The target is the Stage 0 sporulation protein A homolog from Tindallia.

Target sequence: MKILIVNDSRFETLVLETMLKELGLQTNSCDEYNAIEKARSEAPDLILVNLYMKEINGDVLIEKLKKVLPKGIYVLTSSNEKELRTKMKSKNVTTILKTPASKKDLKEMVKKVSTDYLSQ

Starting binder sequence: MTSEERIKKRLKNFTKKQLEALENFVELYEENPTEKHGKVLAELTGDPDPEGISLKEHGELIKRLVREAMKKK

Structure prediction before any mutation:
């Protein structure tokens, strides 16, 4: 399973990337500017997209990413849990993850999306 | 400047979100204190050379300092 982290924070990216790699997952990262290009070239299975970014919000970026990688599994991340739940209910987001996330939270999220993926 | 002084200086400017993220990472580090994880901690905390202390001691120091910084937020 290949993971792409889309986040404009170096700090958050380092934390998430290191934790996911410790779980044995192939992980790469980019900012919102390079997300579409990376999705095309790497064809990740799972894409973690931060909700609040400088140039484009993650919910809107996911809509664009789905056009180039429609079979990808998308997770919207934020410290604002209420907004995450609102975005999930409104349409385009199948999974949310509250940040900051622990290694345990990430492991649980990966198990959930892997089960849903295999059920398809 | 000591590791403690460097880390305290950097953490003064951290948001509560950043401190929580760092605390979560320190728990990962304490479970598996590798040189690779230590280098990530050095970048996150601005402490580039913790050679005066063990990997375990470094993690415990950072954890204490993060908790102290969170109380001030």
């Amino acid at each position: 399973m290949k993971i792409l982290i889309v986040n404009d924070s170096r700090f958050e990216t380092l934390v998430l990337e290191t934790m996911l790699k410790e779980l044995g997952l192939q992980t790469n990262s980019c900012d919102e500017y390079n997300a579409i290009e990376k999705a095309r070239s790497e064809a990740p299975d799972l894409i973690l997209v931060n909700l609040y970014m400088k140039e484009i919000n993650g919910d809107v970026l996911i809509e664009k990413l789905k056009k180039v990688l429609p079979k990808g599994i998308y997770v919207l991340t934020s410290s604002n849990e209420k907004e995450l739940r609102t975005k999930m209910k409104s349409k385009n987001v199948t999974t949310i993850l509250k940040t900051p996330a622990s290694k345990k939270d990430l492991k649980e999220m990966v198990k959930k999306v892997s089960t849903d993926y295999l059920s398809q | 400047m000591t590791s403690e002084e460097r880390i305290k200086k950097r953490l003064k400017n951290f948001t509560k979100k950043q401190l929580e993220a760092l605390e979560n990472f320190v728990e990962l580090y304490e479970e598996n204190p590798t040189e690779k994880h230590g280098k990530v901690l050095a970048e996150l905390t601005g402490d580039p050379d913790p050679e005066g202390i063990s990997l375990k001691e470094h993690g415990e120091l950072i954890k204490r300092l993060v908790r102290e910084a969170m109380k001030k937020k």

All structures here are predictions, and each change in binding reflects how a model judges the mutant's interface, not a measurement.

Problem: The starting binder is the first incumbent, the design to beat. Its Leu28, in helix 2, touches target Met19, Glu22 and Lys103, while Glu43, in helix 3, touches target Leu14 and forms a salt bridge with Arg10. What do L28F and E43K do together?

Solution: Computed binding stays about level, so the incumbent remains. Phe28 also reaches target Thr18, but the salt bridge disappears, as does binder Asn32's hydrogen bond to target Glu22. Gains and losses may cancel.

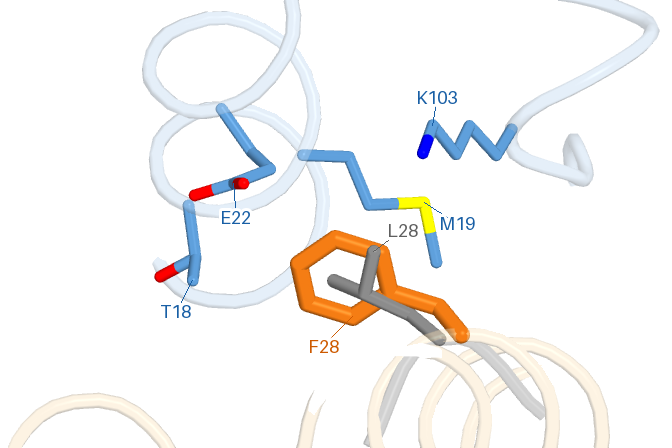
L28F, with the old side chain in gray, the new in orange, and target Thr18, Met19, Glu22 and Lys103 in blue. Throughout, dashed lines are the polar contacts of just the one model drawn; only those that persist from model to model count as bonds in the text.

Problem: Binder Asn24, in helix 2, rests against the target's loop residue Ser102. How does N24I fare?

Solution: The mutant is predicted to bind about as well and is set aside. Ile24 adds contact with target Pro100 while binder Glu20 loses it, apparently an even trade.

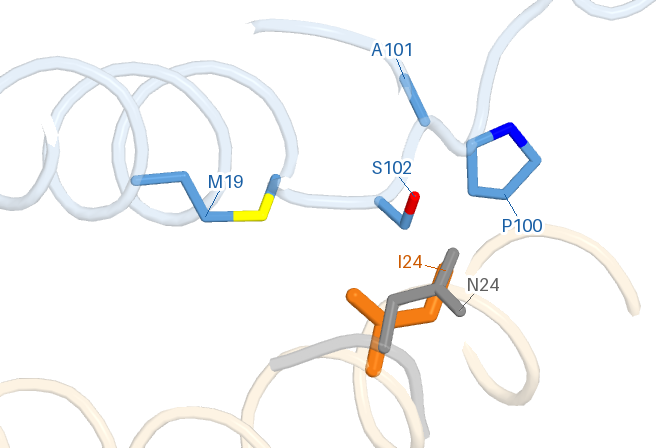
N24I beside target Met19, Pro100, Ala101 and Ser102.

Problem: Binder Glu43 pairs with target Arg10 and touches Leu14. What follows from E43R?

Solution: Computed binding goes up, making this mutant the incumbent. Arg43 still touches target Leu14, and binder Val40 joins it. Arginine's long chain may cover that leucine well, but the contacts do not fully explain why trading a salt bridge for neighboring positive charges helps.

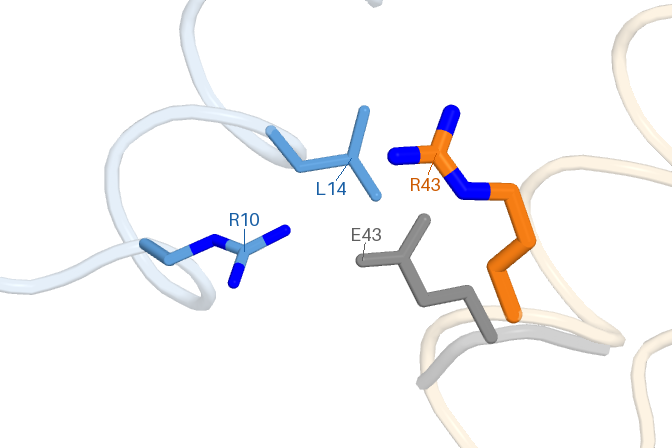
E43R with target Arg10 and Leu14.

Problem: In helix 2, binder Lys17 forms a salt bridge with target Glu12 and touches Ser79 and Pro100, while Phe25 lies against target Thr18. What about K17E with F25M?

Solution: Computed binding goes down sharply, and the model cannot place the binder reliably. Glu17 might repel target Glu12, and methionine lacks a ring's broad surface, but either replacement could be responsible.

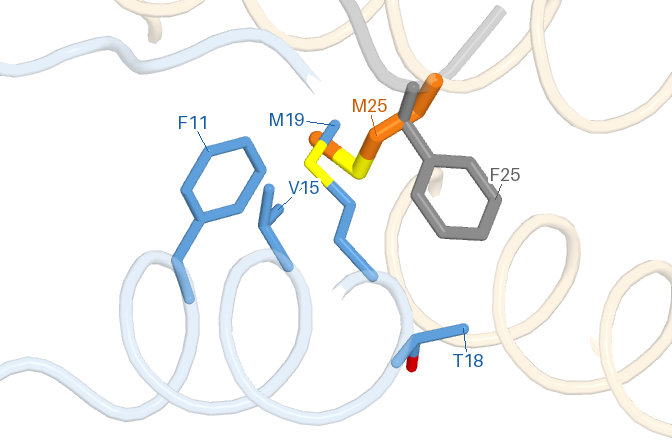
F25M laid onto the incumbent's pose, near target Phe11, Val15, Thr18 and Met19.

Problem: Binder Phe14 sits in a loop, against target Phe11. What happens with F14L?

Solution: This mutant is predicted to bind better and takes over as incumbent. Leu14 keeps the contact, and binder Asn24 gains a hydrogen bond to the backbone of target Ala101. The smaller hydrophobic side chain may let helix 2 settle more favorably.

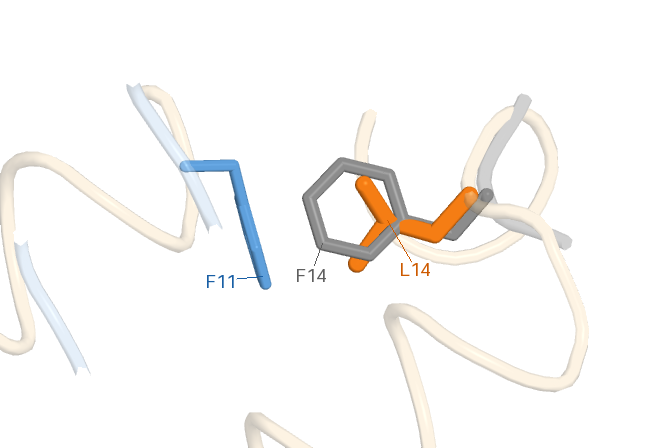
F14L next to target Phe11.

Problem: Binder Leu44, in helix 3, nestles against target Phe11, Leu14 and Val15. What does L44E do?

Solution: The mutant is predicted to bind far worse, with no dependable arrangement of the two proteins. Burying a charge among three hydrophobic side chains probably costs water contacts that nothing repays.

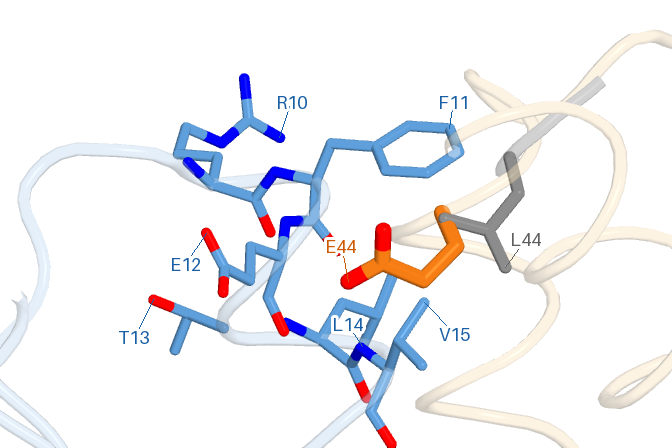
L44E superimposed on the incumbent's pose, with target residues Arg10 through Val15.

Problem: Binder Ala21, in helix 2, touches target Pro100, and Leu28 meets target Met19, Glu22 and Lys103. How do A21S and L28F combine?

Solution: Computed binding hardly moves, and neither replacement is kept. Ser21 adds a hydrogen bond to target Glu12, and Phe28 again reaches Thr18. Extra contacts evidently need not improve the prediction.

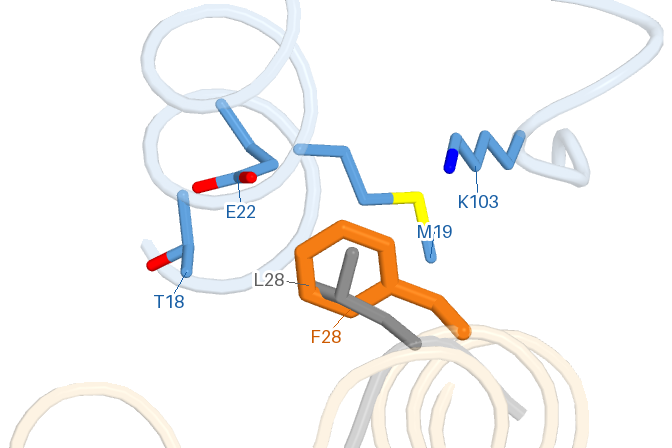
L28F among target Thr18, Met19, Glu22 and Lys103.

Problem: Binder Arg43 now simply leans on target Leu14. What is the effect of R43K?

Solution: Computed binding goes down steeply. Lys43 still touches that leucine, while binder Phe25 loses contact with target Val15. Positive charge alone seems insufficient, and arginine's flat end group may matter. Lysine was tolerated alongside L28F in the starting design, however, so its effect may depend on context.

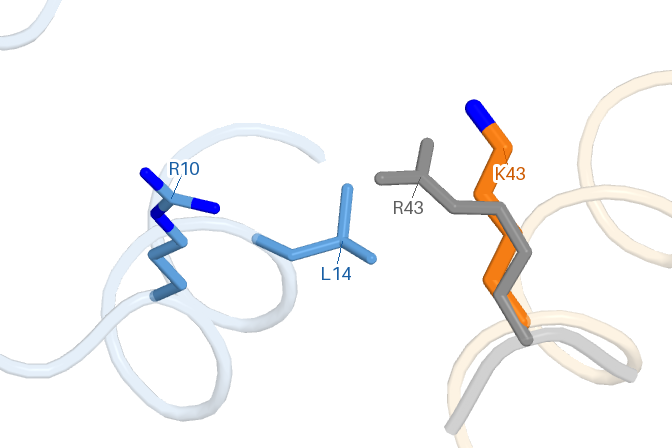
R43K with target Arg10 and Leu14.

Problem: Binder Ala21 touches target Pro100, while Asn24 hydrogen-bonds to the target's Ala101 backbone and touches Ser102. What comes of A21S with N24Q?

Solution: The pair is predicted to bind much worse. Ser21 only grazes the target, Gln24 makes no backbone hydrogen bond, and binder Glu31 loses a salt bridge to target Lys103. Glutamine may be too long for that hydrogen bond, though it is not tested alone.

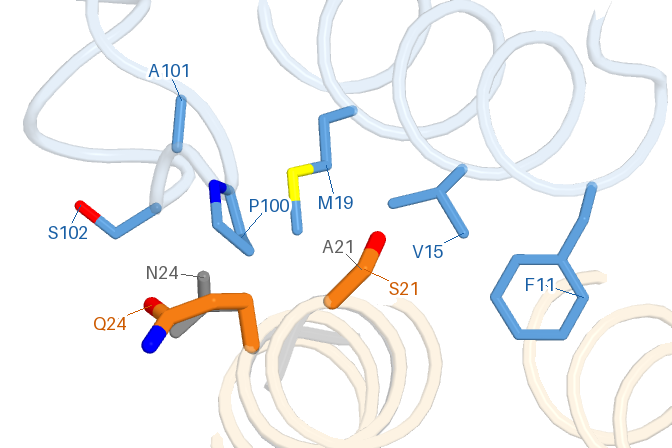
N24Q and A21S near target Phe11, Val15, Met19, Pro100, Ala101 and Ser102.

Problem: Binder Leu22, in helix 2, only brushes target Phe11. How does L22Y turn out?

Solution: Down goes computed binding, by a wide margin, and no trustworthy complex emerges. So slight a contact explains little. Perhaps the ring disturbs the binder's own helix packing.

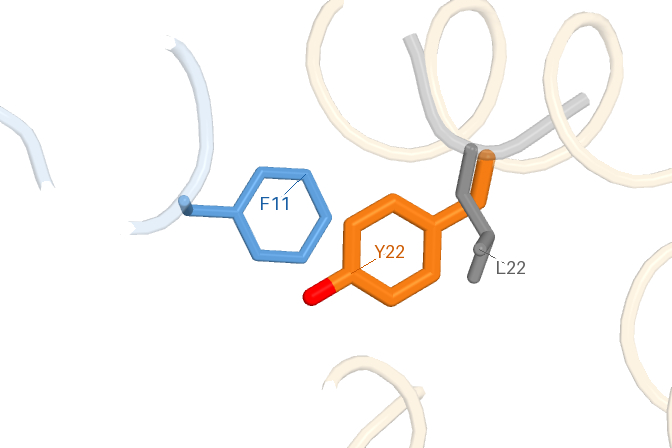
L22Y placed on the incumbent's pose, beside target Phe11.

Problem: Binder Ala21 touches target Pro100, and His37, in helix 3, lies against target Glu22 and hydrogen-bonds to it. What do A21S and H37L yield?

Solution: Computed binding goes up, and both replacements enter the incumbent. Ser21 skims target Phe11, Val15 and Pro100. Leu37 stays against target Glu22, which loses its hydrogen bonds from binder positions 37 and 32, while binder Val40 gains target Thr18. Helix 3 may sit more snugly, but neither replacement can be credited separately.

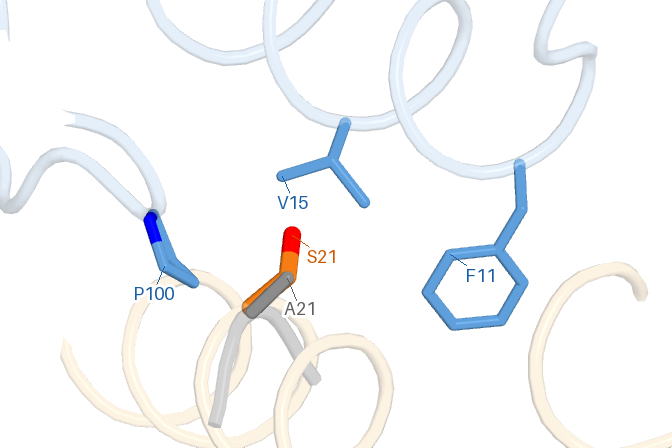
A21S facing target Phe11, Val15 and Pro100.

Problem: Binder Ser21 makes only glancing contact with target Phe11, Val15 and Pro100. What does S21V bring?

Solution: The mutant is predicted to bind worse. Val21 presses on all three, but binder Lys17 loses a hydrogen bond to target Ser79. A branched side chain may prop the surfaces apart where alanine or serine fits.

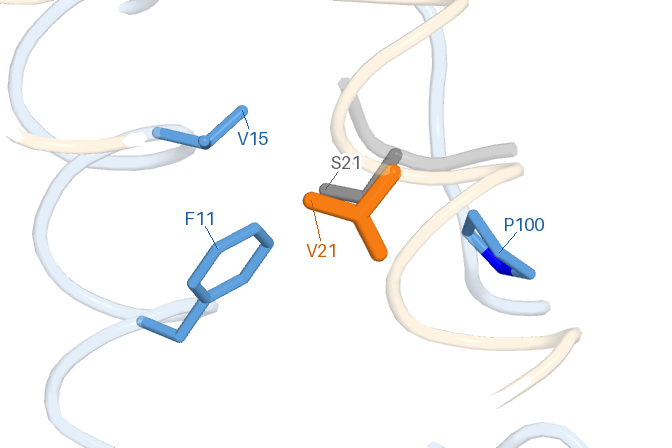
S21V with target Phe11, Val15 and Pro100.

Problem: Binder Glu20, in helix 2, touches target Pro100, and Val40, in helix 3, covers target Leu14 and Thr18. How do E20M and V40M fare?

Solution: Computed binding goes down a long way. Both methionines keep their predecessors' partners, so the contacts neither explain the loss nor show which replacement causes it.

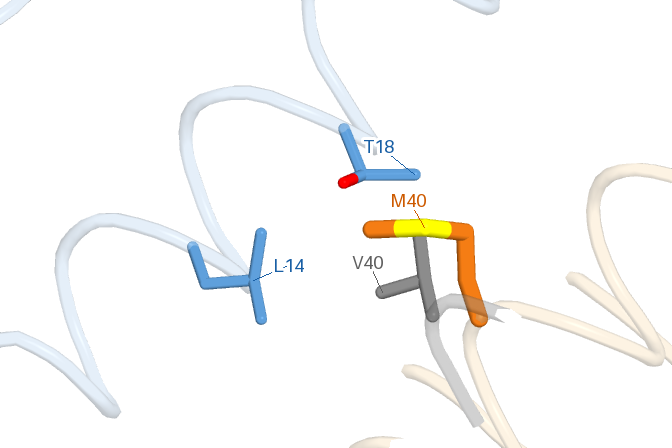
V40M against target Leu14 and Thr18.

Problem: With binder Val40 on target Leu14 and Thr18, what does V40I do?

Solution: Computed binding is essentially unchanged, and valine stays. Ile40 touches the same two residues, suggesting room for one more carbon but no reward for it.

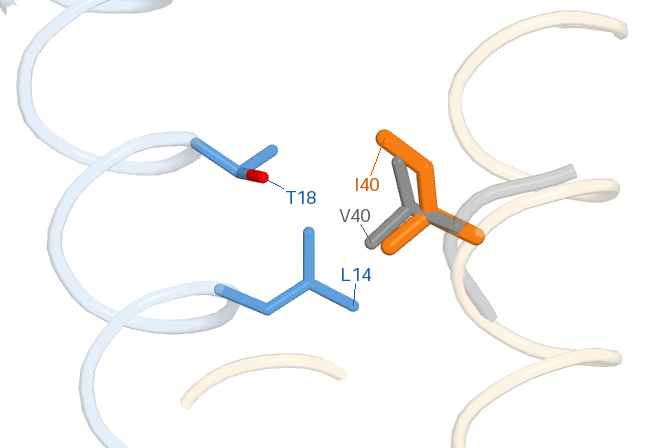
V40I beside target Leu14 and Thr18.

Problem: Binder Asn24 hydrogen-bonds to the target's Ala101 backbone and touches Ser102, while Leu37 rests on target Glu22. What results from N24H with L37R?

Solution: This mutant is predicted to bind far worse. His24 touches target Pro100 through Ser102 without the hydrogen bond. Arg37 forms a salt bridge with target Glu22 but approaches the positive Lys103, and binder Leu28 loses target Met19 and Glu22. Either replacement may unsettle helix 2.

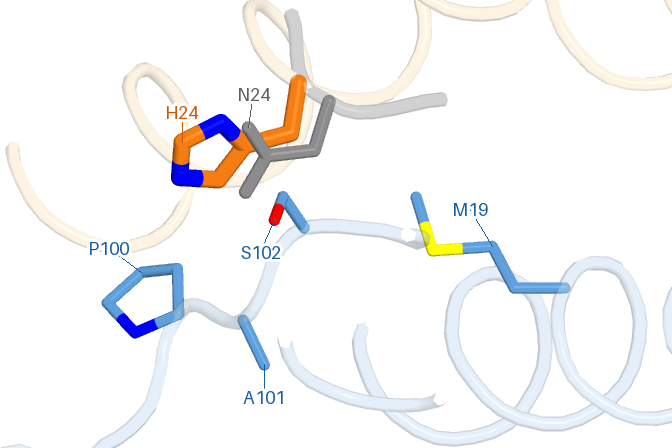
N24H near target Met19, Pro100, Ala101 and Ser102.

Problem: Binder Leu22 grazes target Phe11, and Arg43 lies on target Leu14. What happens with L22W and R43W?

Solution: Computed binding goes down heavily, leaving the binder's position uncertain. One or both bulky rings may fail to fit, and this mutant cannot tell us which.

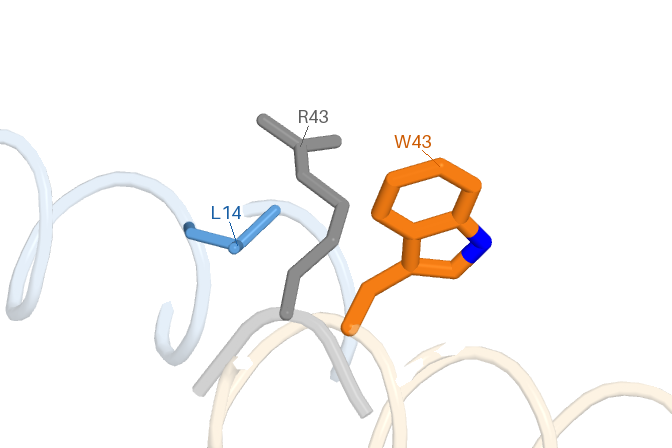
R43W overlaid on the incumbent's pose, next to target Leu14.

Problem: Binder Leu28 sits against target Met19, Glu22 and Lys103. What about L28W?

Solution: The prediction is for worse binding. Trp28 keeps all three partners and adds target Leu23. Since phenylalanine was tolerated in paired replacements, the double ring may exceed the comfortable size here.

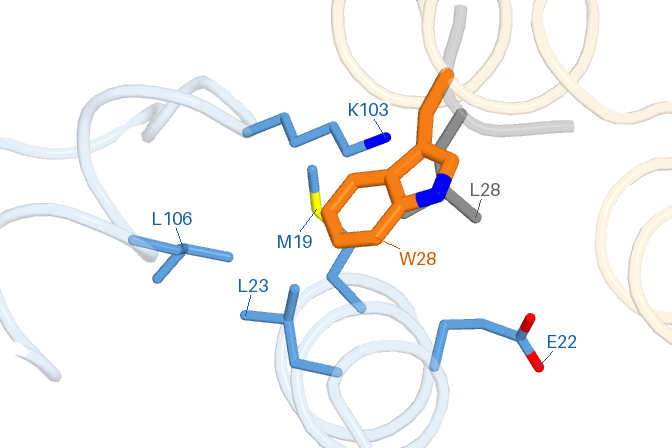
L28W among target Met19, Glu22, Leu23, Lys103 and Leu106.

Problem: From the same Leu28, touching target Met19, Glu22 and Lys103, where does L28Y lead?

Solution: Computed binding goes down markedly. Tyr28 loses target Met19, binder Glu20 leaves target Pro100, and Asn24's backbone hydrogen bond vanishes. The hydroxyl, which phenylalanine lacks, may suit this partly hydrophobic site poorly and displace helix 2.

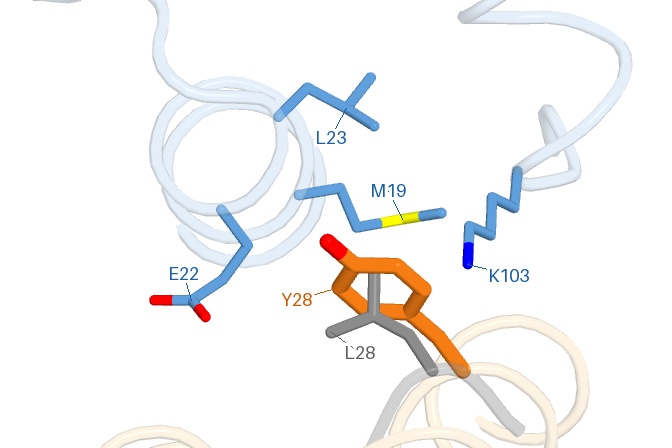
L28Y with target Met19, Glu22, Leu23 and Lys103.

Problem: Binder Leu22 has just its faint contact with target Phe11. What does L22W do alone?

Solution: It is predicted to bind much worse, with no convincing placement on the target. This replacement could therefore account for the double tryptophan result by itself. As with tyrosine, a large ring may disrupt the binder's own packing.

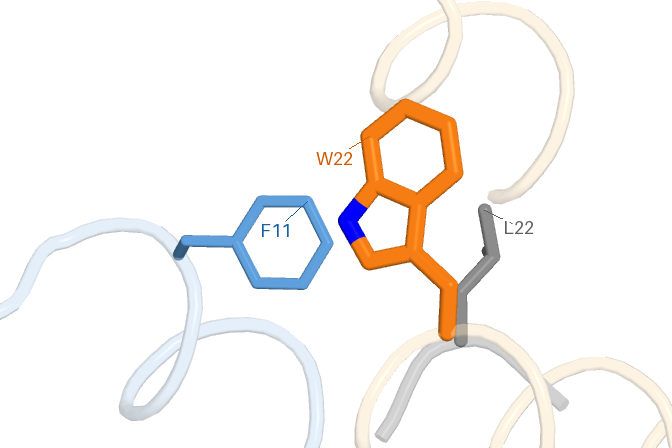
L22W set onto the incumbent's pose, near target Phe11.

The best design overall carries F14L, A21S, H37L and E43R. It is predicted to bind far better than the start, with a confidently modelled interface.

Final binder sequence: MTSEERIKKRLKNLTKKQLESLENFVELYEENPTEKLGKVLARLTGDPDPEGISLKEHGELIKRLVREAMKKK

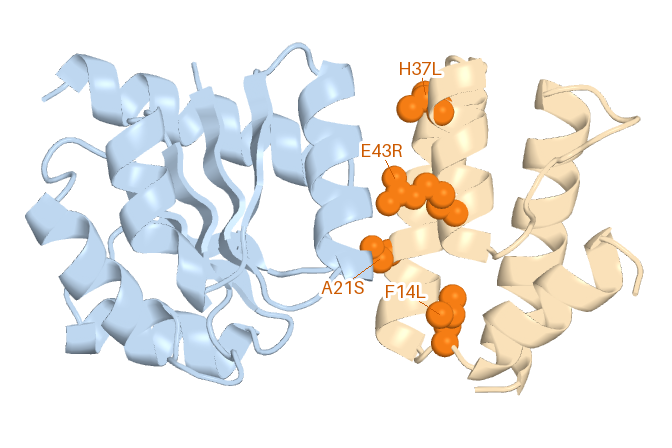
The final complex, with the target pale blue, the binder pale orange and side chains that differ from the start as orange spheres.

What does this target want? The predictions favor hydrophobic cover for its Phe11, Leu14, Val15, Thr18 and Met19. On the binder, that means leucine at 14, 28 and 44, valine or isoleucine at 40, and the retained Phe25. Arginine is preferred at 43, lying against the target's Leu14, and Leu37 against target Glu22 is favored in combination with Ser21.

Along the target's loops, the predictions favor a small side chain at binder position 21 and polar contacts around it: binder Lys17 to target Ser79, Asn24 to the Ala101 backbone, and Glu20 resting on Pro100. Binder Glu31 adds a salt bridge to the target's helical Lys103.

They disfavor a negative charge at binder position 44, large rings at 22, tyrosine or tryptophan at 28, valine at 21, and lysine in place of Arg43. Throughout, a comfortable fit appears to matter more than an added contact or salt bridge.